Engineer: The target is the Na(+)/H(+) antiporter NhaA 2 from an unclassified Anaeromyxobacter, possibly just one domain of it.

Target sequence: MLYEYSDYECPFCARSHEANKPILASRPDVKVVRRHFPLDDTCNPKLTRPFHVGACDLARAAICAEAQGRFEQMDDALFRNQAQKAPVRELARRIGLDVPRFDACLSSPETEKRLADDIESAIQAGVRGTPSYVYGGKVYPGDLATLLGAKPAATSGG

Starting minibinder: GRKNVSEEEYEKIRKNLEEEFDKYSKRYLEAVDFDSEEEKEEVRKWLKKLKKIFVEAFMRKLLEQ

The two are predicted to dock like this:
Amino acid sequence: MLYEYSDYECPFCARSHEANKPILASRPDVKVVRRHFPLDDTCNPKLTRPFHVGACDLARAAICAEAQGRFEQMDDALFRNQAQKAPVRELARRIGLDVPRFDACLSSPETEKRLADDIESAIQAGVRGTPSYVYGGKVYPGDLATLLGAKPAATSGG
Amino acid sequence: GRKNVSEEEYEKIRKNLEEEFDKYSKRYLEAVDFDSEEEKEEVRKWLKKLKKIFVEAFMRKLLEQ
């Protein structure tokens, strides 16, 4: 399993998101499990002061879009929203979510548990920042292209 | 059109990108809760590796345009 830990306010994560699209399109054998590691002291105990203010709420928005089967649409919208910072409720409306259900989900215990579990898994794996990839019990900084270029593929194109 | 990038412009773009990354890294190191100086040094090394990967990928894409 290949895990990617990301933060919706991290500019390197946004660049990796765009760079990964053609790579994943050309490599359907590669599956990336997305996990949240917001660099925001309101939910991430590795931060002692504000850094990416609001990143925890952006992660919650992605979790709640996933609950309605729209993770990929919200993921894309959130990374492309770094400059404009439209409210997440507006993004939810644009991608066709049930907005009252989305609003209730943002503060639910289930969302808080999922976010906390993602953050704890990052800390236990030794993730030091974002973007990070975890594969074979090792943590790699960078983007997917660099990771795949440095390692044999799990399957050959044969 | 593709941009023509002189060697001087290429190096200036690289230097500016590295400086922006260093500014980000300094802010990040000030925000992280370190248990020890050893942990802090490990995060510095991680940031340096990330910087190299990011800068090289950006500069490569610039030349492809």
């Amino acid at each position: 399993m290949l895990y990617e830990y990301s933060d919706y306010e991290c500019p390197f994560c946004a660049r990796s998101h765009e760079a990964n699209k053609p790579i994943l399109a050309s490599r359907p054998d590669v599956k990336v499990v997305r996990r949240h590691f917001p660099l925001d002291d309101t939910c991430n105990p590795k931060l002692t002061r504000p850094f990416h203010v609001g990143a925890c709420d952006l992660a919650r928005a992605a979790i709640c879009a996933e609950a309605q089967g729209r993770f990929e649409q919200m993921d894309d919208a959130l990374f492309r929203n770094q400059a404009q910072k439209a409210p997440v409720r507006e993004l939810a409306r644009r991608i066709g979510l049930d907005v009252p259900r989305f609003d209730a989900c943002l503060s639910s215990p289930e969302t808080e548990k999922r976010l906390a579990d993602d953050i704890e898994s990052a800390i236990q794996a030794g993730v030091r920042g974002t973007p990070s990839y975890v594969y074979g019990g090792k943590v790699y900084p960078g983007d997917l292209a660099t990771l795949l270029g440095a390692k044999p593929a799990a399957t050959s194109g044969g | 059109g593709r941009k023509n990038v002189s060697e001087e412009e290429y190096e200036k773009i690289r230097k500016n990108l590295e400086e922006e990354f260093d500014k980000y890294s300094k802010r990040y190191l000030e925000a992280v809760d370190f248990d020890s100086e050893e942990e802090k040094e490990e995060v510095r090394k991680w940031l340096k590796k990330l910087k190299k990967i990011f800068v090289e990928a950006f500069m490569r894409k610039l030349l492809e345009q």

Analyst: Everything said here about binding comes from computed structures, with nothing measured.

Engineer: The binder's F54, in helix 2, rests against target F12 and R15. What does F54L do?

Analyst: It is expected to reduce affinity. Leucine keeps target F12 and reaches G142, but leaves R15. A flat aromatic ring probably fills this space better than a branched side chain.

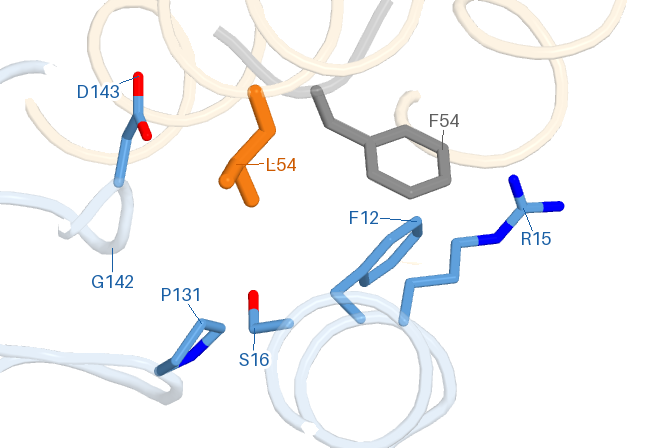
F54L near target F12, R15 and G142, with the old side chain gray, the new one orange and target residues blue. Dashes in these pictures mark polar contacts in a single prediction; only those that persist from model to model count as bonds in the text.

Engineer: And Y28L, in helix 1? The tyrosine touches target L39 and F51 and hydrogen-bonds to the backbone of target R128.

Analyst: Predicted affinity is lower. Leucine retains only target F51, apparently lacking the reach and the hydroxyl to bridge these loops.

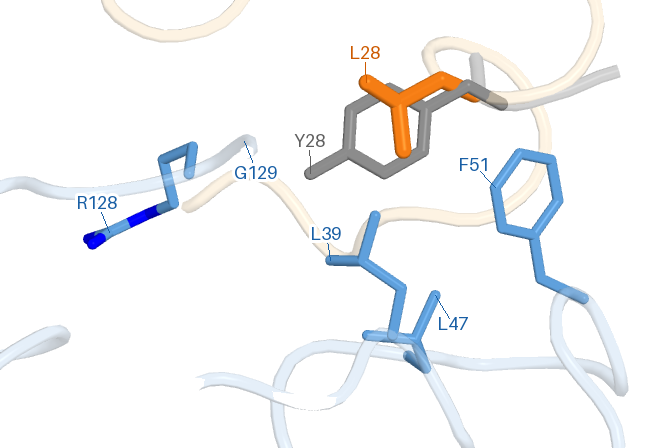
Y28L among target L39, F51 and R128.

Engineer: What about A31W+D33W+I53M? Binder A31 and D33 make backbone hydrogen bonds with target T48 and K46, respectively. A31 also touches target R49 and F51, while I53 meets target P141.

Analyst: Predicted affinity falls sharply, and no reliable bound structure emerges. Tryptophans may crowd the closely paired backbones, but the mutations can't be separated here.

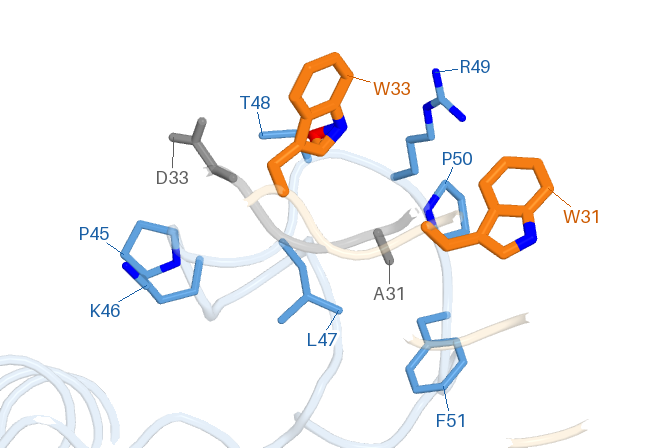
A31W and D33W beside the target loop from K46 to F51.

Engineer: Take A31L alone, then, where alanine sits against that loop.

Analyst: That is expected to reduce affinity greatly, again with no dependable placement of the binder. The close backbone approach likely leaves little room for more than a methyl group.

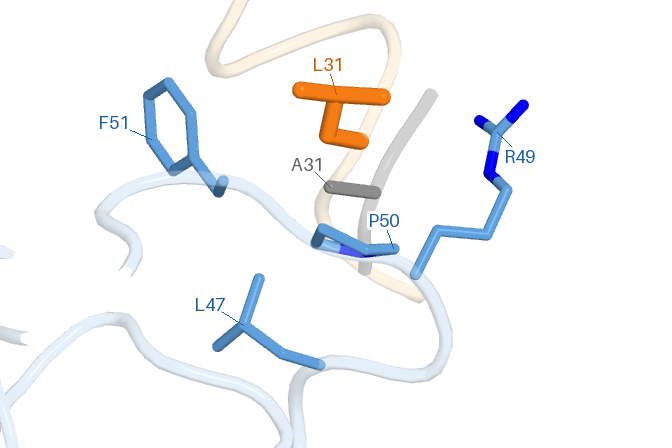
A31L near target L47, R49 and F51.

Engineer: Binder W46, in helix 2, lies over target R128, G129, T130 and P141. How does W46F fare?

Analyst: Predicted affinity is higher, so this becomes the parent sequence. Phenylalanine keeps those contacts except T130. The smaller ring may settle more easily against the loop, though the contacts alone don't explain the gain.

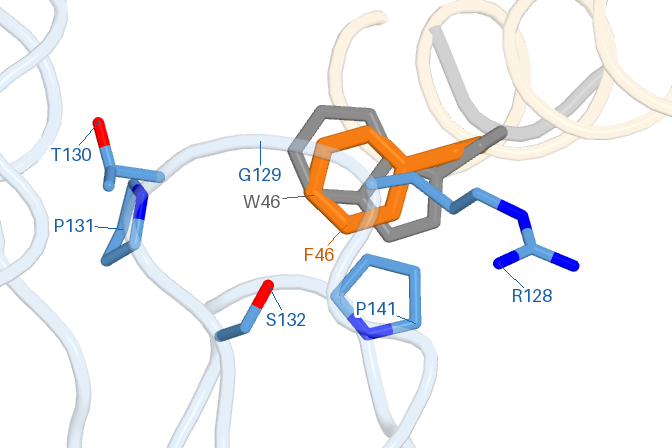
W46F beside target R128, G129, T130 and P141.

Engineer: Next is Y28L+D33G+F46W. Binder Y28 bridges the target's loops, D33 bonds to target K46 and touches T48, and F46 covers target R128, G129 and P141.

Analyst: The combination is expected to reduce affinity. Leucine again holds only target F51, glycine keeps the K46 bonds but loses T48, and tryptophan trades R128 for T130. Both leucine and tryptophan were already disfavored individually, so glycine's effect is unclear.

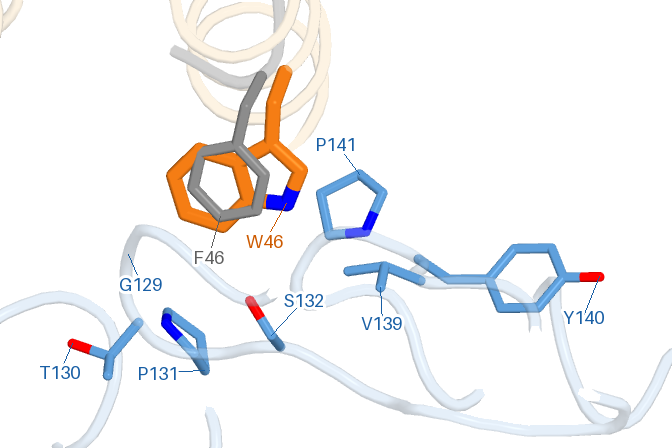
F46W near target G129, T130 and P141.

Engineer: What of Y24E+V43W+K61Y? Binder Y24 contacts target P11, F12, F51 and H52, V43 touches target R128, and K61 has no steady partner.

Analyst: This design is expected to enhance affinity and takes over as the parent sequence. E24 keeps target F12 and hydrogen-bonds to H52, W43 lies against target K46 and R128, and Y61 reaches target E18 and A19. Binder L17 and E20 also gain target F12, while some A31 contacts slip. Broader coverage may help, but no single mutation can take the credit.

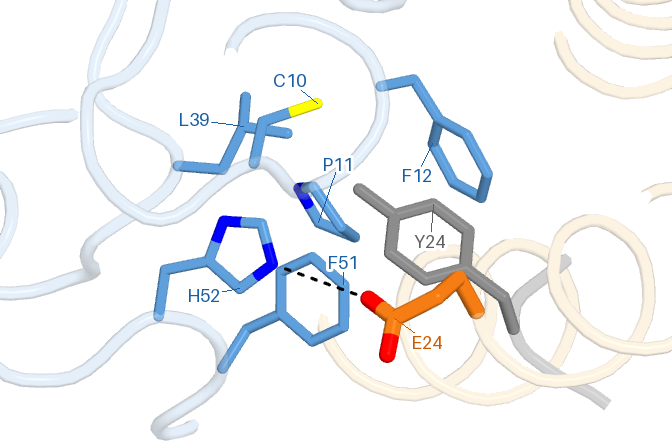
Y24E among target P11, F12, F51 and H52.

Engineer: How about K12E+R27E+Y61F? Binder K12 has no lasting contact, R27 touches target F51 and hydrogen-bonds to its backbone, and Y61 sits on target E18 and A19.

Analyst: Predicted affinity is about the same, and the parent sequence stays. Binder E12 remains unengaged, E27 touches target F51 without the bond, and F61 adds target P22. Neither that bond nor the tyrosine hydroxyl looks essential.

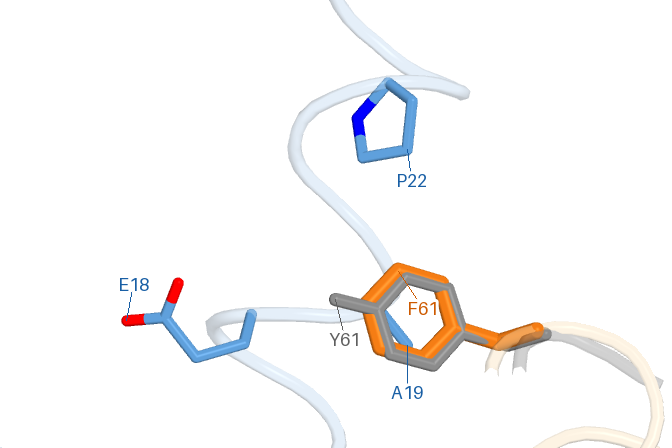
Y61F beside target E18, A19 and P22.

Engineer: Binder E24 touches target F12 and bonds to H52. What happens with E24D?

Analyst: Little change in affinity is expected, so glutamate stays. The shorter aspartate loses the H52 bond but touches target F12 and F51. Either the bond matters little or the new packing offsets it.

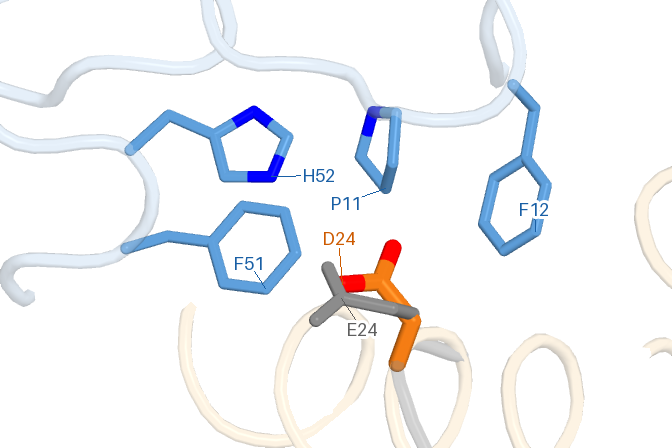
E24D near target F12, F51 and H52.

Engineer: Consider F21Y+L50M+A57I. Binder F21 meets target F12, L50 covers target G129, T130, P141 and G142, and A57 touches target D143.

Analyst: Predicted affinity is much lower. Y21 and I57 keep their partners, while M50 loses target G142. Binder L17 also leaves target F12, and F46 leaves target V127 and G129. Larger side chains may disturb a snug fit, though which one is responsible is unknown.

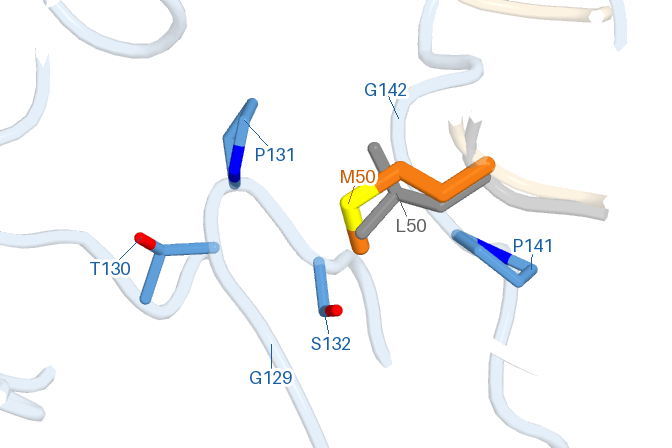
L50M among target G129, T130, P141 and G142.

Engineer: Binder W43 lies against target K46 and R128, both positively charged. What does W43E give?

Analyst: It is expected to reduce affinity. Glutamate forms a salt bridge with target R128, but the packing goes, as do the binder's E39 salt bridge and D33 backbone pairing with target K46. New bonds to target T48 and R49 don't seem to compensate. A broad ring against the long stems of lysine and arginine probably suits this spot better.

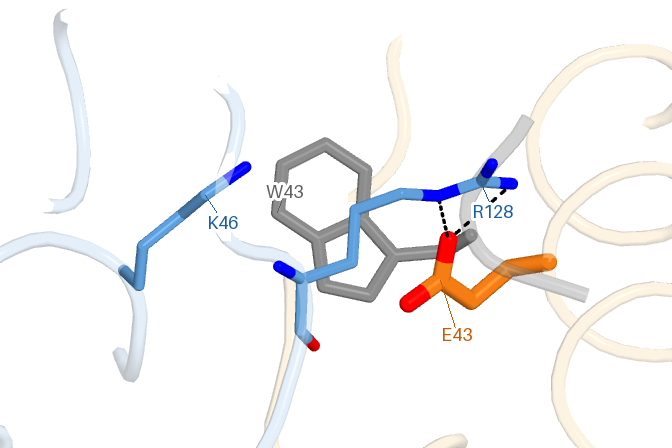
W43E beside target K46 and R128.

Engineer: And E42Y, where the binder's glutamate forms a salt bridge with target R128?

Analyst: A large drop in affinity is predicted. Tyrosine only grazes the arginine, and binder F46 and L50 lose target V127 and T130, respectively. The charge pair may steady R128 for the packing around it.

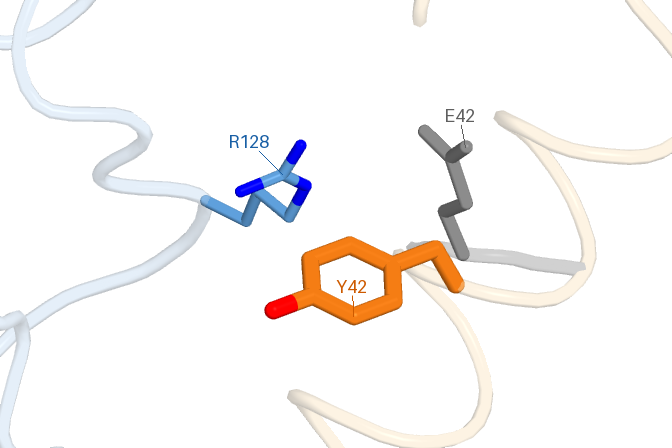
E42Y next to target R128.

Engineer: What about R27E+F54Y+Y61K? Binder R27 bonds to target F51, F54 contacts target F12, R15 and G142, and Y61 covers target E18 and A19.

Analyst: Predicted affinity is essentially unchanged, so none is kept. E27 still touches target F51, and K61 retains only target A19. Y54 leaves target R15 but holds F12 and G142, adding a hydrogen bond to the F12 backbone. Given F54L, the ring may matter more than the R15 contact.

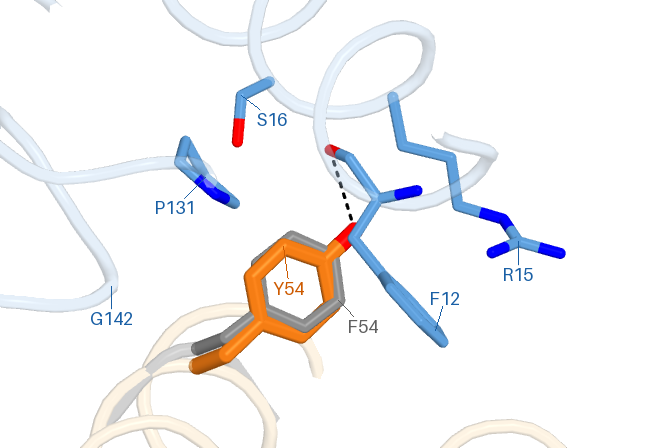
F54Y near target F12, R15 and G142.

Engineer: Then E24A+Y28F+A31P? Binder E24 bonds to target H52, Y28 to the target R128 backbone, and A31 to the target T48 backbone.

Analyst: These are expected to reduce affinity severely, and the complex can't be modelled with confidence. Alanine lacks the carboxylate, phenylalanine the hydroxyl and proline the backbone NH. Any of those losses could contribute, as could proline distorting the helix.

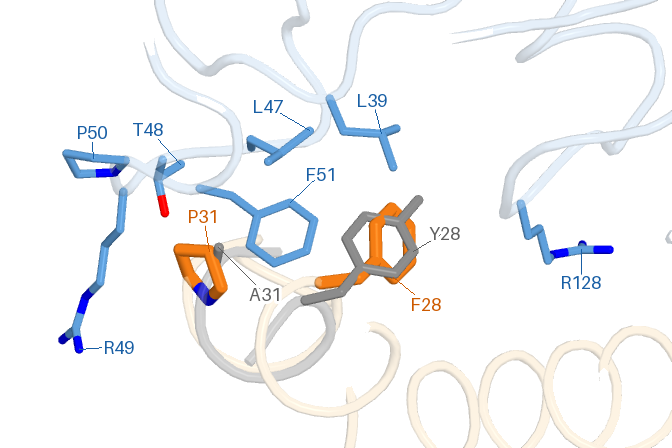
Y28F and A31P laid onto the parent sequence's pose, near target L39, T48, F51 and R128.

Engineer: How does F46N+F58W+Y61L do? Binder F46 spans target V127 to G129, V139 and P141, F58 touches target R15 and A19, and Y61 meets target E18 and A19.

Analyst: Predicted affinity is far lower, and the binder shifts. N46 keeps only target P141, W58 only target R15, and L61 scarcely reaches target E18. A small polar residue at 46 plausibly leaves a largely nonpolar patch uncovered, though the other mutations may share the blame.

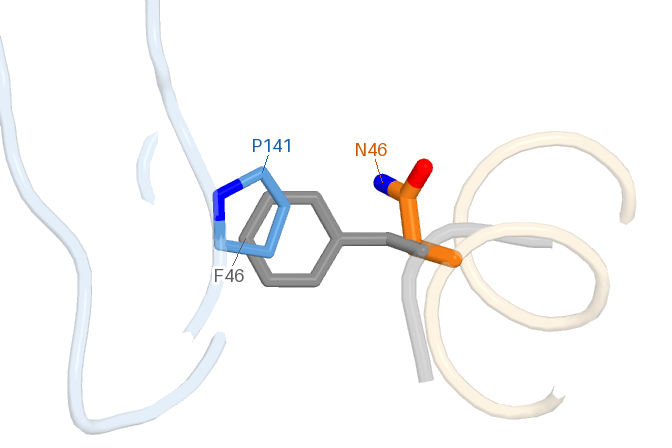
F46N near target P141, with the old binder laid onto the new pose.

Engineer: What does R27L do alone, given the arginine's packing and backbone bond with target F51?

Analyst: Affinity is expected to hold roughly steady, and the parent sequence is retained. Leucine touches target F51 without the hydrogen bond, suggesting that side-chain packing is enough here.

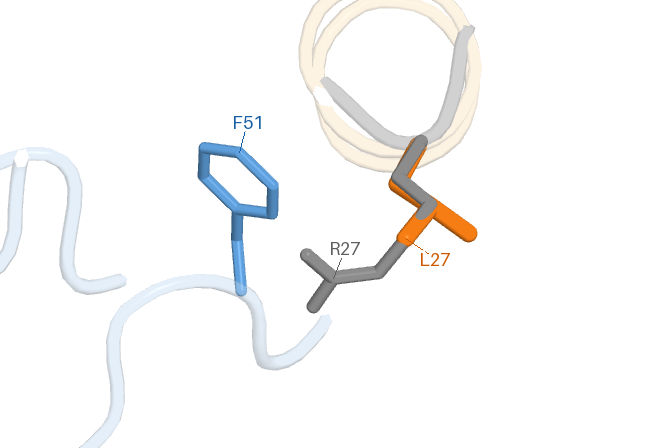
R27L beside target F51.

Engineer: And R27E+L47Q+F58L? Binder R27 sits on target F51, L47 only brushes target R128 and G129, and F58 rests on target R15 and A19.

Analyst: Predicted affinity drops steeply. E27 keeps target F51, Q47 has no steady contact, and L58 loses target A19. Since R27E appeared in designs with little predicted change, the other mutations are likelier causes. Binder L47 might support the helix pair from within.

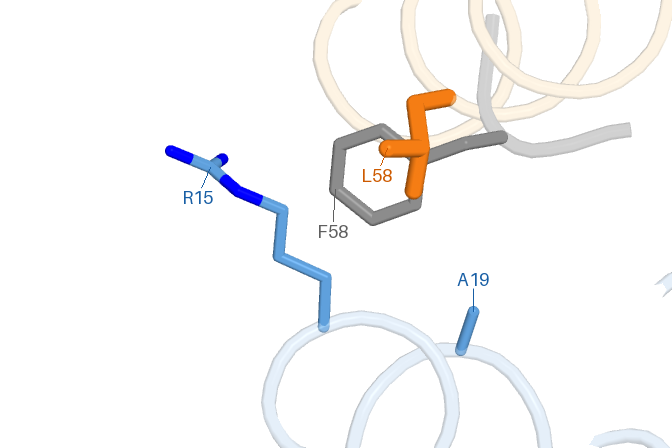
F58L near target R15 and A19.

Engineer: What about F21L+R27I+W43D? Binder F21 touches target F12, R27 bonds to target F51, and W43 covers target K46 and R128.

Analyst: Lower affinity is predicted. L21 and I27 still touch their partners, and D43 forms salt bridges with both target K46 and R128. Yet the binder's D33 pairing and E39 bridge with target K46 disappear, as with W43E. An acid here may compete with existing partners.

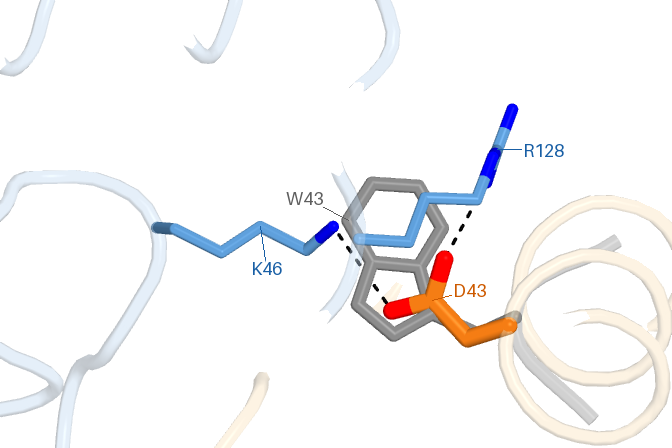
W43D beside target K46 and R128.

Engineer: How does L17F+E24N+F46W fare? Binder L17 contacts target F12 and R15, E24 bonds to target H52, and F46 lies between target R128 and P141.

Analyst: It is expected to reduce affinity substantially, with the binder repositioned. F17 has no steady partner, N24 hardly touches target F51, and W46 moves to target P141 and G142. Binder E20 loses target F12 and R15 too. The bulkier rings may displace the helices, but their effects aren't isolated.

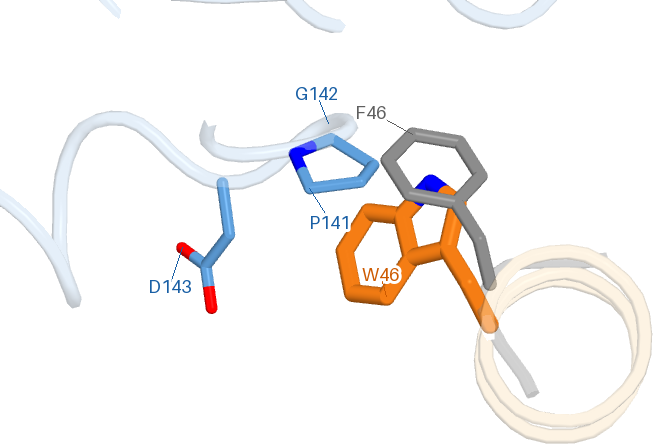
F46W near target P141, G142 and D143, with the old binder laid onto the new pose.

Engineer: Which design comes out best overall?

Analyst: The one carrying Y24E+V43W+W46F+K61Y. Its predicted affinity is far higher than the starting binder's, and its interface is modelled with confidence.

Final sequence: GRKNVSEEEYEKIRKNLEEEFDKESKRYLEAVDFDSEEEKEEWRKFLKKLKKIFVEAFMRYLLEQ

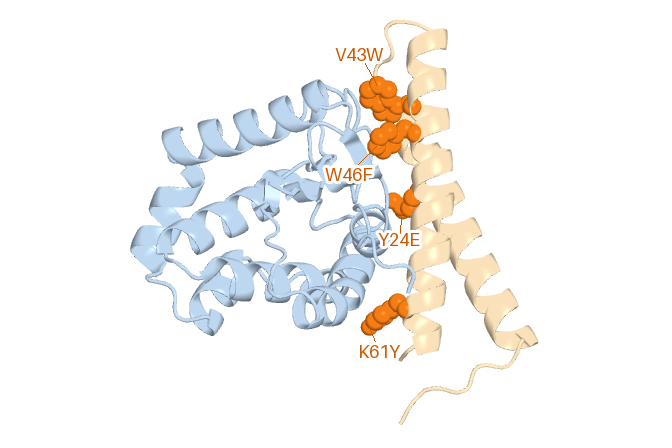
The final complex, with the target pale blue, the binder pale orange and side chains that differ from the start shown as orange spheres.

Engineer: So what does this target want from a binder?

Analyst: Around target R128, the predictions favor tyrosine at binder position 28 to bond with the backbone, glutamate at 42 to pair with the charge, and tryptophan at 43 to pack against it and target K46. They favor phenylalanine at 46, between target R128 and P141, and an aromatic ring at 54 against target F12. Alanine at 31 suits the close backbone pairing with target T48.

With less certainty, since they changed only in combinations, the predictions support keeping binder L17 and F21 on target F12, L50 on target P141, and F58 on target R15 and A19. Binder positions 24, 27 and 61 appear more tolerant. The changes to avoid are bulk at 31, leucine at 28 or 54, loss of the charge at 42, an acid at 43 and tryptophan at 46.